# Side-chain swaps in an antibody Fv against a putative Mycolicibacterium transcriptional regulatory protein

A surface that mixes exposed hydrocarbon with charges of both signs is awkward to cover, because a binder must bury the nonpolar groups without stranding the charged ones. The site on this putative transcriptional regulatory protein from Mycolicibacterium posed that problem, with leucines lying among arginines and glutamates along a largely helical stretch. All structures were models, and each gain, loss or retention of binding was computed rather than measured.

Target sequence: MGPTKSAVVDRLAGNVLRLARLERGMTQRELADVAGVAQSTIARIESGARQPSLPLLARVLAAIDLEMRICLVALRRTRRCARRD

Starting Fv: VH: QVQLQESGPGLVKPSETLSLTCTVSGGSISRGIYSWIRQPPGKGLEWIGYIRVGEEAEYNPSLKSRVTISVDTAKNQFSLNLNSVTAADTAVYYCARELHISRGRRRVVIGMGVWGQGTPVTVSS VL: DIVMTQSPLSLPVTPGEPASMSCRSSQSLYLPGFGQRLDWYLQKPGQSPQLLIYLASNRASGVSDRFSGSGSGTNFTLKISRVEAEDVGVYYCMQSLQFPYTFGPGTKVDIK

The predicted pose of the binder on its target:
Amino acid sequence: MGPTKSAVVDRLAGNVLRLARLERGMTQRELADVAGVAQSTIARIESGARQPSLPLLARVLAAIDLEMRICLVALRRTRRCARRD
Amino acid sequence: QVQLQESGPGLVKPSETLSLTCTVSGGSISRGIYSWIRQPPGKGLEWIGYIRVGEEAEYNPSLKSRVTISVDTAKNQFSLNLNSVTAADTAVYYCARELHISRGRRRVVIGMGVWGQGTPVTVSS
Amino acid sequence: DIVMTQSPLSLPVTPGEPASMSCRSSQSLYLPGFGQRLDWYLQKPGQSPQLLIYLASNRASGVSDRFSGSGSGTNFTLKISRVEAEDVGVYYCMQSLQFPYTFGPGTKVDIK
């Protein structure tokens, strides 16, 4: 597997956030309220109009009881990250 | 059991606005994610956009400048307005609802499992 | 936008025989924790599309076990173990990973 393409990474945070929120049955406003951010911040992240910082994304995901874990892998190899669901 | 029914005029003149309504029965519109999809004659399916009550709609970028999707919760309906239509907008228009299943506390979204019957729209002088 | 392609575009089939069709995406549809964001729809002649398979491999409620989906990443397959006359129609794949949702061009299944 080669390196992840930039276009995929550009939409990753928004795609994860949208699906995680929908799986909790939450509106963007409900998530924003729990996370302590503006609703427009959630909407822009999900649409891809804004790239969130790692701290912002982690805070928003924590508001829906999710923990972000990050692994680094060598190029040209894929290594599974440990997951907690 | 949720059911969807499209309604609206079948003939629209060029440059005018196409207005369609989808009526939801057998369930509350507040609990779903609703899409509009269209299919030009003899062609494939194109997703127009979706809406959820309490949120701004999301639109296909190819149509975003001309399209509005809105909800009327009192009537249990959602609507499509497409401005400045041309012959290229001739299609059958469908509304659809995404389904979900529960896996513990999580709701797994499983695709558009409920569709209206479709309403043909012709854009012609 | 994620581009979806399907092959073959036309698939003549004989009742009682198996059939297979493919769907390919321009980027991986896998999202860790959320599965393969690929669904299959069948549109029978004169009807609305109906959900057949969700998340690559799960049959929707009421769908015959003659249908099975498989695949991951960018390559997906729909199989019919024994074709029946009622299976005629156009089979569309759709990605639900990101907006805009996009459909493949369809595989038209016809008898003979």
């Amino acid at each position: 597997m080669g390196p992840t393409k930039s276009a995929v990474v550009d939409r990753l945070a928004g795609n994860v956030l949208r699906l995680a929120r929908l799986e909790r049955g939450m509106t963007q406003r409900e998530l924003a309220d729990v996370a302590g951010v503006a609703q427009s911040t959630i909407a822009r992240i999900e649409s891809g109009a804004r790239q969130p910082s790692l701290p912002l994304l982690a805070r928003v995901l924590a508001a829906i009881d999710l923990e972000m874990r990050i692994c680094l892998v060598a190029l040209r190899r894929t290594r599974r990250c440990a997951r907690r669901d | 059991q949720v059911q969807l029914q499209e309604s609206g005029p079948g003939l629209v003149k060029p440059s005018e606005t196409l207005s369609l309504t989808c009526t939801v029965s057998g369930g509350s519109i507040s609990r779903g994610i609703y899409s509009w999809i269209r299919q030009p004659p003899g062609k494939g399916l194109e997703w127009i956009g979706y809406i959820r009550v309490g949120e701004e709609a999301e639109y296909n970028p190819s149509l975003k400048s001309r399209v509005t999707i809105s909800v009327d919760t009192a009537k249990n309906q959602f609507s499509l307005n497409l401005n400045s239509v041309t012959a290229a907008d001739t299609a059958v228009y469908y509304c659809a609802r995404e389904l979900h299943i529960s896996r513990g506390r999580r709701r797994v979204v499983i695709g558009m499992g409920v569709w209206g019957q479709g309403t043909p729209v012709t854009v012609s002088s | 936008d994620i581009v979806m392609t399907q092959s073959p575009l036309s698939l003549p089939v004989t009742p009682g025989e198996p059939a297979s069709m493919s769907c390919r995406s321009s980027q991986s549809l896998y999202l860790p924790g959320f599965g393969q964001r690929l669904d299959w729809y069948l549109q029978k002649p004169g009807q609305s599309p109906q959900l057949l398979i969700y998340l690559a491999s799960n049959r929707a409620s009421g769908v015959s076990d003659r249908f099975s989906g498989s695949g991951s990443g960018t390559n997906f397959t729909l199989k019919i173990s024994r074709v029946e006359a009622e299976d005629v129609g156009v089979y569309y794949c759709m990605q639900s990973l990101q907006f805009p949702y996009t459909f493949g061009p369809g595989t038209k299944v016809d008898i003979k």

HC and LC mark residues of the antibody's heavy and light chains, and residues without a prefix belong to the target. Numbering is sequential along each chain. Each trial was built on, and compared with, the best design so far.

(1) LC A60F, in CDR-L2, left predicted binding about the same. Neither alanine nor the larger phenylalanine made a lasting contact with the target, and the starting design was retained.

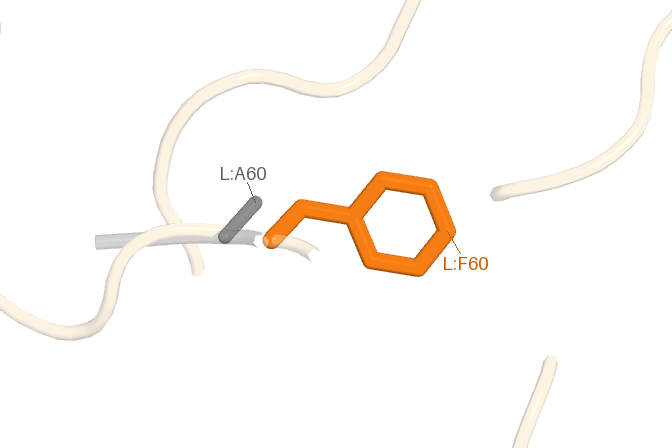
LC A60F, with the old side chain gray and the new one orange; target residues, blue in close-ups, are too distant to appear here. Dashes in these pictures mark polar contacts in a single prediction; the discussion ignores those that don't recur across predictions.

(2) HC R52F, in CDR-H2, was expected to give a much stronger binder and was carried forward. The arginine had hydrogen-bonded to the backbone of G25 and M26, but lay near the like charge of R21. Phenylalanine instead rested against L22, G25, M26 and T27, probably trading repulsion for a close fit to the loop. HC R31 also gained a salt bridge to E30 and a hydrogen bond to the G25 backbone, and HC V109 met E23, although LC F99 lost its backbone hydrogen bond to R11.

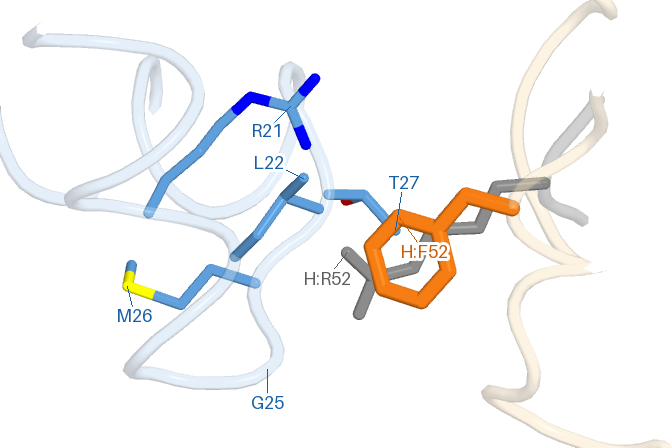
HC R52F with target residues R21, L22, G25, M26 and T27.

(3) With HC Y50E/E55S/R107T and LC L31I, a weaker binder was expected, and the swaps were dropped. HC S55 lacked the glutamate's salt bridge to R21 and hydrogen bond to the Q28 backbone, while HC T107 lost a main-chain hydrogen bond with E23. HC E50 gave up faint contacts with R18 and L22. These losses plausibly outweighed the added reach of LC I31 to L12.

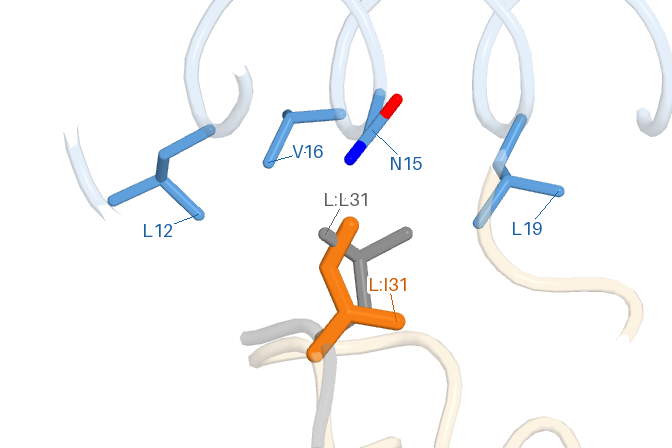
LC L31I with target residues L12, N15, V16 and L19.

(4) The variant HC V53P/E55D/V108Y with LC S96N was expected to be a stronger binder and became the best design so far. The shorter HC D55 preserved the R21 salt bridge and the contacts with T27 and Q28, and HC P53 newly grazed T27. HC Y108 and LC N96, like their predecessors, only brushed E23 and R18, respectively. Such similar contacts did not explain the gain.

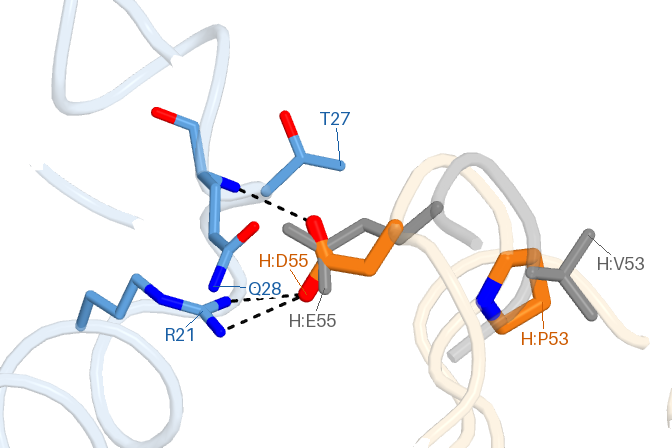
HC V53P/E55D with target residues R21, T27 and Q28.

(5) LC Y30H, in CDR-L1, made no appreciable difference to predicted binding and was not kept. Tyrosine had leaned on R80, outside the main site, whereas histidine found no steady partner. That contact therefore appeared dispensable.

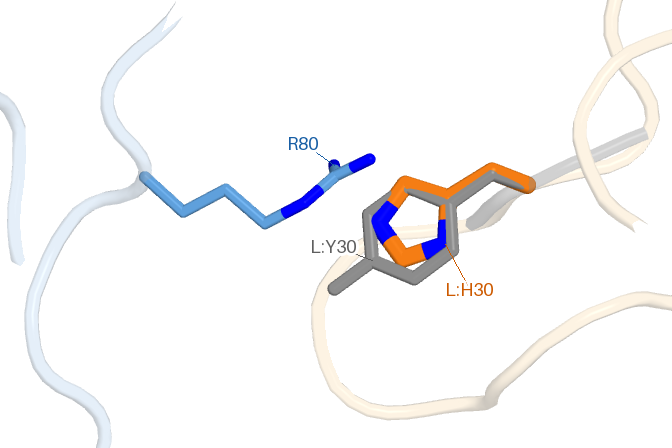
LC Y30H with target residue R80.

(6) HC R31G/I33V with LC F34H/F99L was expected to be a comparable binder and was set aside. HC G31 lost the links to G25 and E30, while HC V33 still covered L22. LC H34 gave up V16 and A20 but hydrogen-bonded to E23. Further hydrogen bonds, from the LC L99 backbone to R11 and from HC Y50 to R18, may have helped offset the losses.

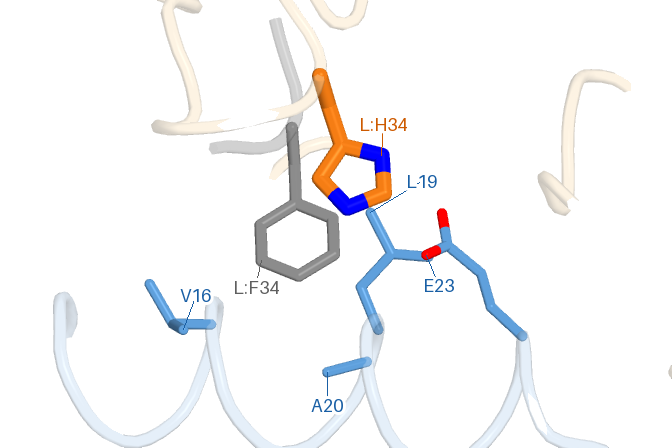
LC F34H with target residues V16, L19, A20 and E23.

(7) Combining HC R31S/Y108F with LC F34E/L97Y was expected to yield a weaker binder, so none was adopted. LC F34 had covered V16, L19, A20 and E23; glutamate kept only the L19 packing and placed a negative charge beside E23, a probable penalty. HC S31 lost the bonds to G25 and E30, and LC Y97 lost the backbone hydrogen bond to R18. Closer contact between HC F108 and E23 apparently did not compensate.

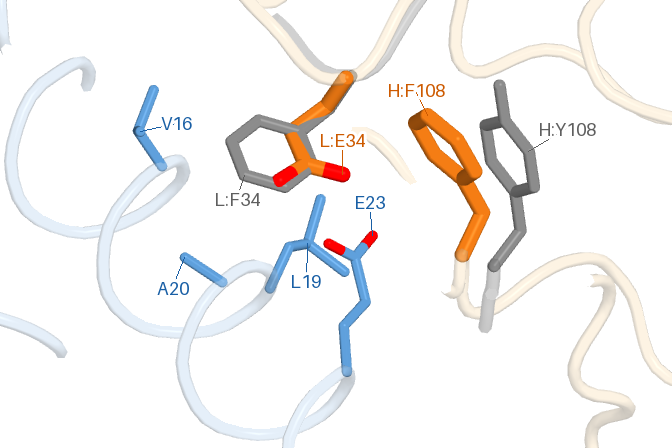
LC F34E and HC Y108F with target residues V16, L19, A20 and E23.

(8) After LC L97I, in CDR-L3, predicted binding was essentially unchanged, and leucine stayed. Isoleucine lost the packing against N15 but preserved the backbone hydrogen bond to R18, suggesting that this packing contributed little.

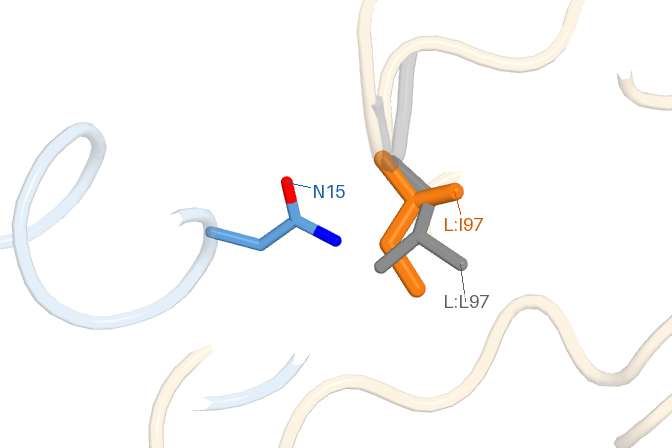
LC L97I with target residue N15.

(9) HC R106Q with LC F34W/L97D/F99Y was expected to be a much weaker binder and was discarded. In CDR-H3, HC Q106 exchanged the salt bridge with E23 for a hydrogen bond to R24 and contact with D85. LC D97 bonded through its backbone to N15 instead of R18. LC W34 and LC Y99 maintained the earlier aromatic contacts, the tryptophan adding a hydrogen bond to E23, so the lost bridge and the aspartate seemed the likelier causes.

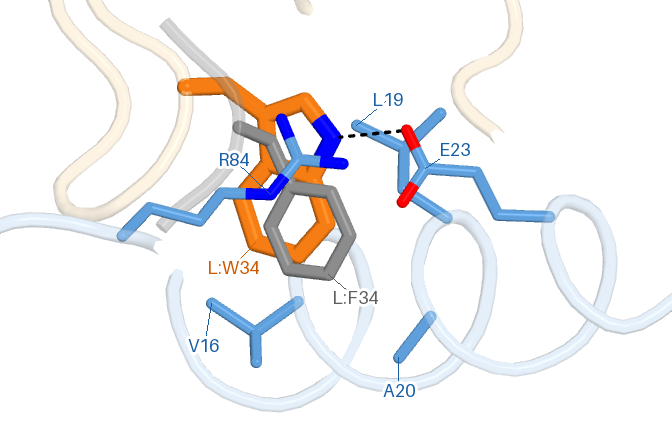
LC F34W with target residues V16, L19, A20, E23 and R84.

(10) For HC R31L/R106N/R107K with LC L31A, the expectation was a much weaker binder, and the set was rejected. The variant could not be placed reliably on the target, leaving its contacts unknown. The swaps did remove the arginines that had paired with E30 and E23, and shortened the leucine that had covered N15, V16 and L19.

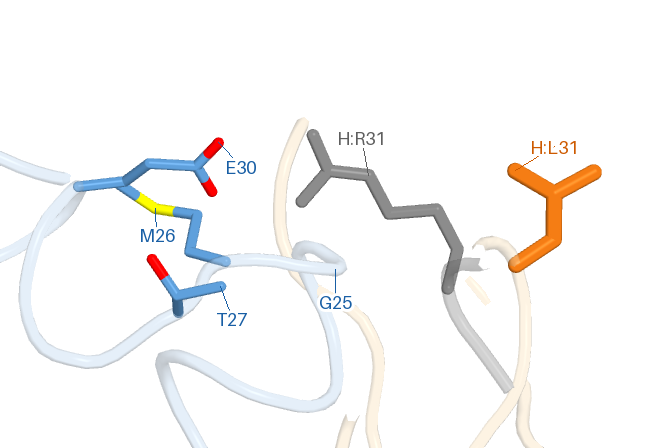
HC R31L, overlaid on the earlier design's pose, with target residues G25, M26, T27 and E30.

(11) HC I33F/R106K with LC Y30V/F99H was expected to make a far weaker binder and went no further. HC F33 still met L22, and LC H99 stayed against R18 while adding a backbone hydrogen bond to R11. LC V30 lost R80, a loss tolerated in trial 5. Suspicion thus fell on HC K106, which kept the positive charge but no longer engaged E23, perhaps because lysine lacks arginine's reach and forked hydrogen-bonding head.

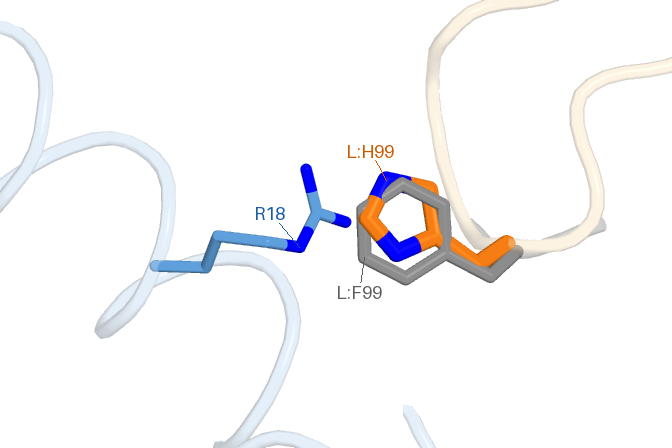
LC F99H with target residue R18.

(12) From HC P53V/R105F with LC L31Y/F99Y, a weaker binder was expected, and the best design so far stood. LC Y31 gained L12 and a hydrogen bond to N15 but left L19, while LC Y99 kept R18 and added a backbone bond to R11. The swapped HC positions remained peripheral. Elsewhere, HC I33, HC V109 and LC P32 lost their packing against L22, E23 and L12, respectively, which may have cost more than the new hydrogen bonds returned.

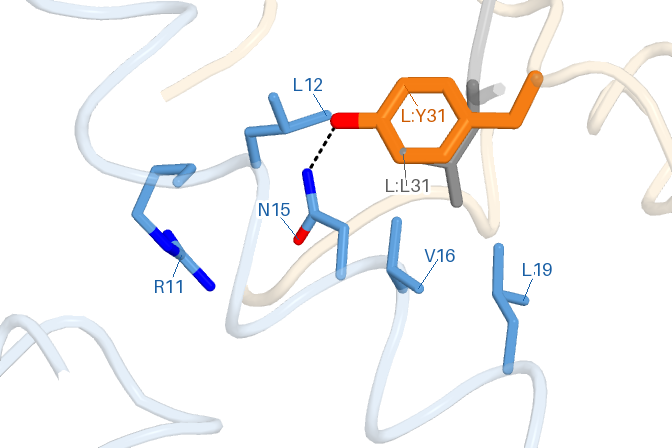
LC L31Y with target residues R11, L12, N15, V16 and L19.

(13) HC Y50M/F52T/D55G/R106K was expected to be a much weaker binder and was abandoned. HC T52 reached L22 but not the G25–T27 loop that phenylalanine had covered. HC M50, HC G55 and HC K106 had no lasting partners, so the salt bridges to R21 and E23 disappeared. The costs of these simultaneous losses could not be separated.

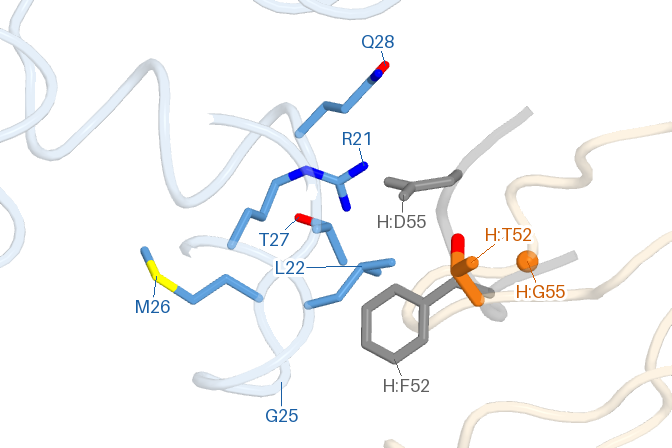
HC F52T/D55G with target residues R21, L22 and G25 through Q28.

(14) HC I29L, in CDR-H1, was predicted to be neutral and was not taken up. Neither isomer engaged the target steadily, consistent with a conservative swap away from the contact surface.

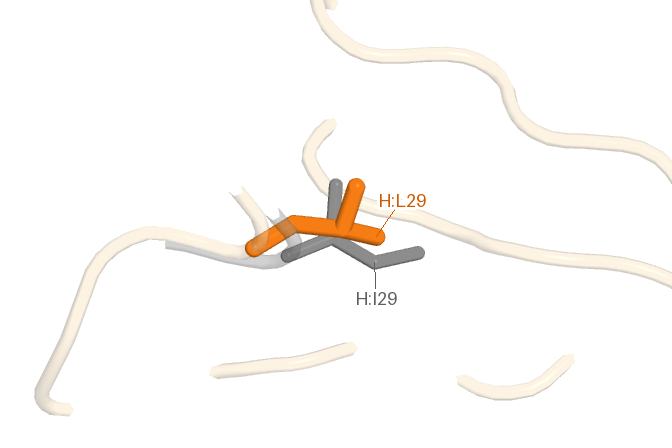
HC I29L, with no target residue near enough to be drawn.

(15) With HC R107K, in CDR-H3, an equivalent binder was expected, and arginine remained. Both residues merely skimmed E23, so lysine had no salt bridge to reproduce here. HC D55 lost its packing against Q28 without evident cost.

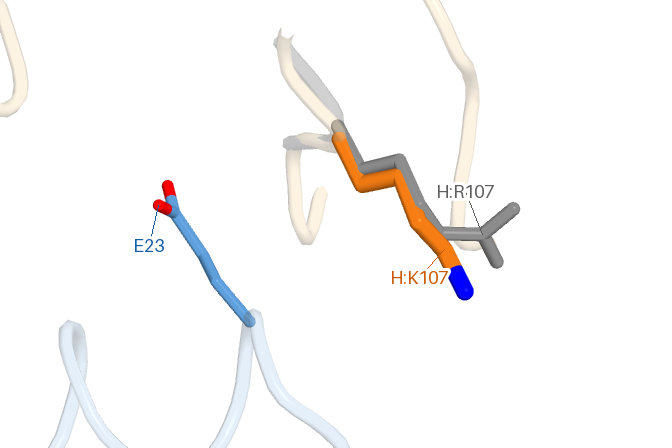
HC R107K with target residue E23.

(16) LC R37F, in CDR-L1, was expected to produce a much weaker binder and was rejected. Both side chains lay against L19, so the local contact did not explain the drop. Elsewhere, HC R106 came near the like charge of R24, and HC D55, HC V109 and LC P32 lost packing, although HC R107 engaged E23. The rigid ring may have shifted how the Fv sat on the target.

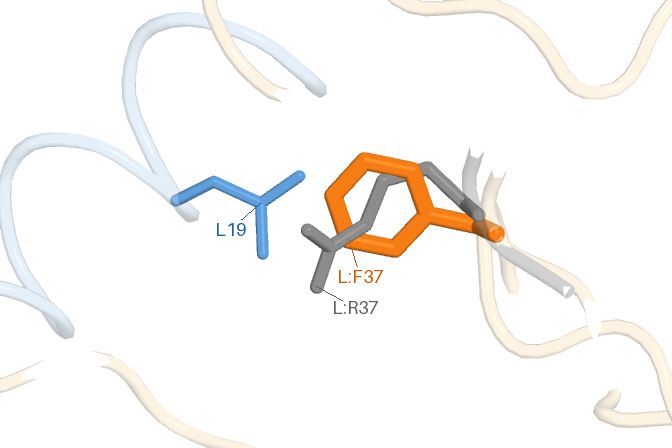
LC R37F with target residue L19.

(17) HC G104R/V109L with LC A60F/F99L was expected to be a stronger binder and was kept. HC L109 exchanged packing against L22 and E23 for a backbone hydrogen bond to E23. LC L99 stayed against R18, while HC R104 and LC F60 made no steady contact. HC H100 newly packed against E23 and bonded to its backbone, and HC Y50 hydrogen-bonded to R18, as in trial 6, which also included LC F99L. These additions may have outweighed packing lost at L12, N15 and Q28, but no single swap could be credited.

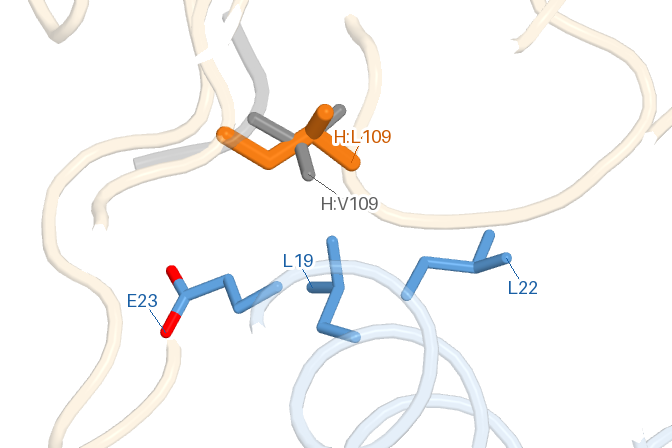
HC V109L with target residues L19, L22 and E23.

The design from trial 17 was the best overall, carrying HC R52F/V53P/E55D/G104R/V108Y/V109L and LC A60F/S96N/F99L. It was expected to be a much stronger binder than the starting Fv, and its interface was modelled with confidence.

Final Fv: VH: QVQLQESGPGLVKPSETLSLTCTVSGGSISRGIYSWIRQPPGKGLEWIGYIFPGDEAEYNPSLKSRVTISVDTAKNQFSLNLNSVTAADTAVYYCARELHISRRRRRYLIGMGVWGQGTPVTVSS VL: DIVMTQSPLSLPVTPGEPASMSCRSSQSLYLPGFGQRLDWYLQKPGQSPQLLIYLASNRFSGVSDRFSGSGSGTNFTLKISRVEAEDVGVYYCMQNLQLPYTFGPGTKVDIK

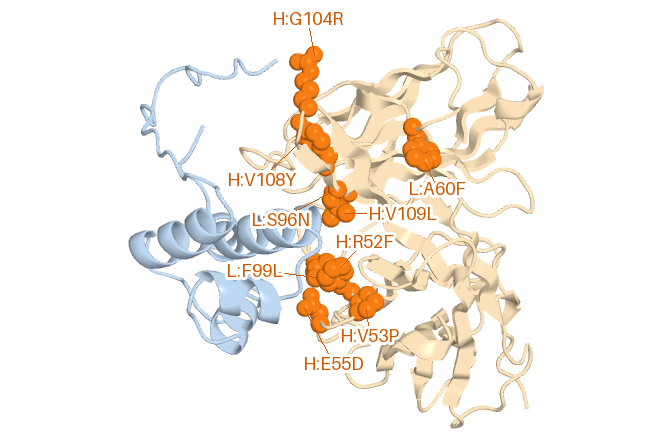
The final complex, with the target pale blue, the binder pale orange and side chains that differ from the start as orange spheres.

For this target, the predictions favored nonpolar cover bordered by matched charges. The clearest preference was for phenylalanine over arginine at HC 52, against L22 and the G25–T27 loop. Hydrophobic side chains at HC 33, LC 31 and LC 34 covered the helix around V16, L19 and L22. The favored charge pattern paired an acid at HC 55 with R21, HC R106 with E23 and, less critically, HC R31 with E30. R18 was held by hydrogen bonds from HC Y50, LC Y101 and the LC 97 backbone, with leucine or phenylalanine at LC 99 alongside.

The predictions disfavored phenylalanine in place of LC R37. Every variant lacking HC R106, even with lysine there, was expected to be a much weaker binder, although that position was never changed alone. Other combined swaps likewise argued against removing the acid at HC 55 or placing one at LC 34, beside E23.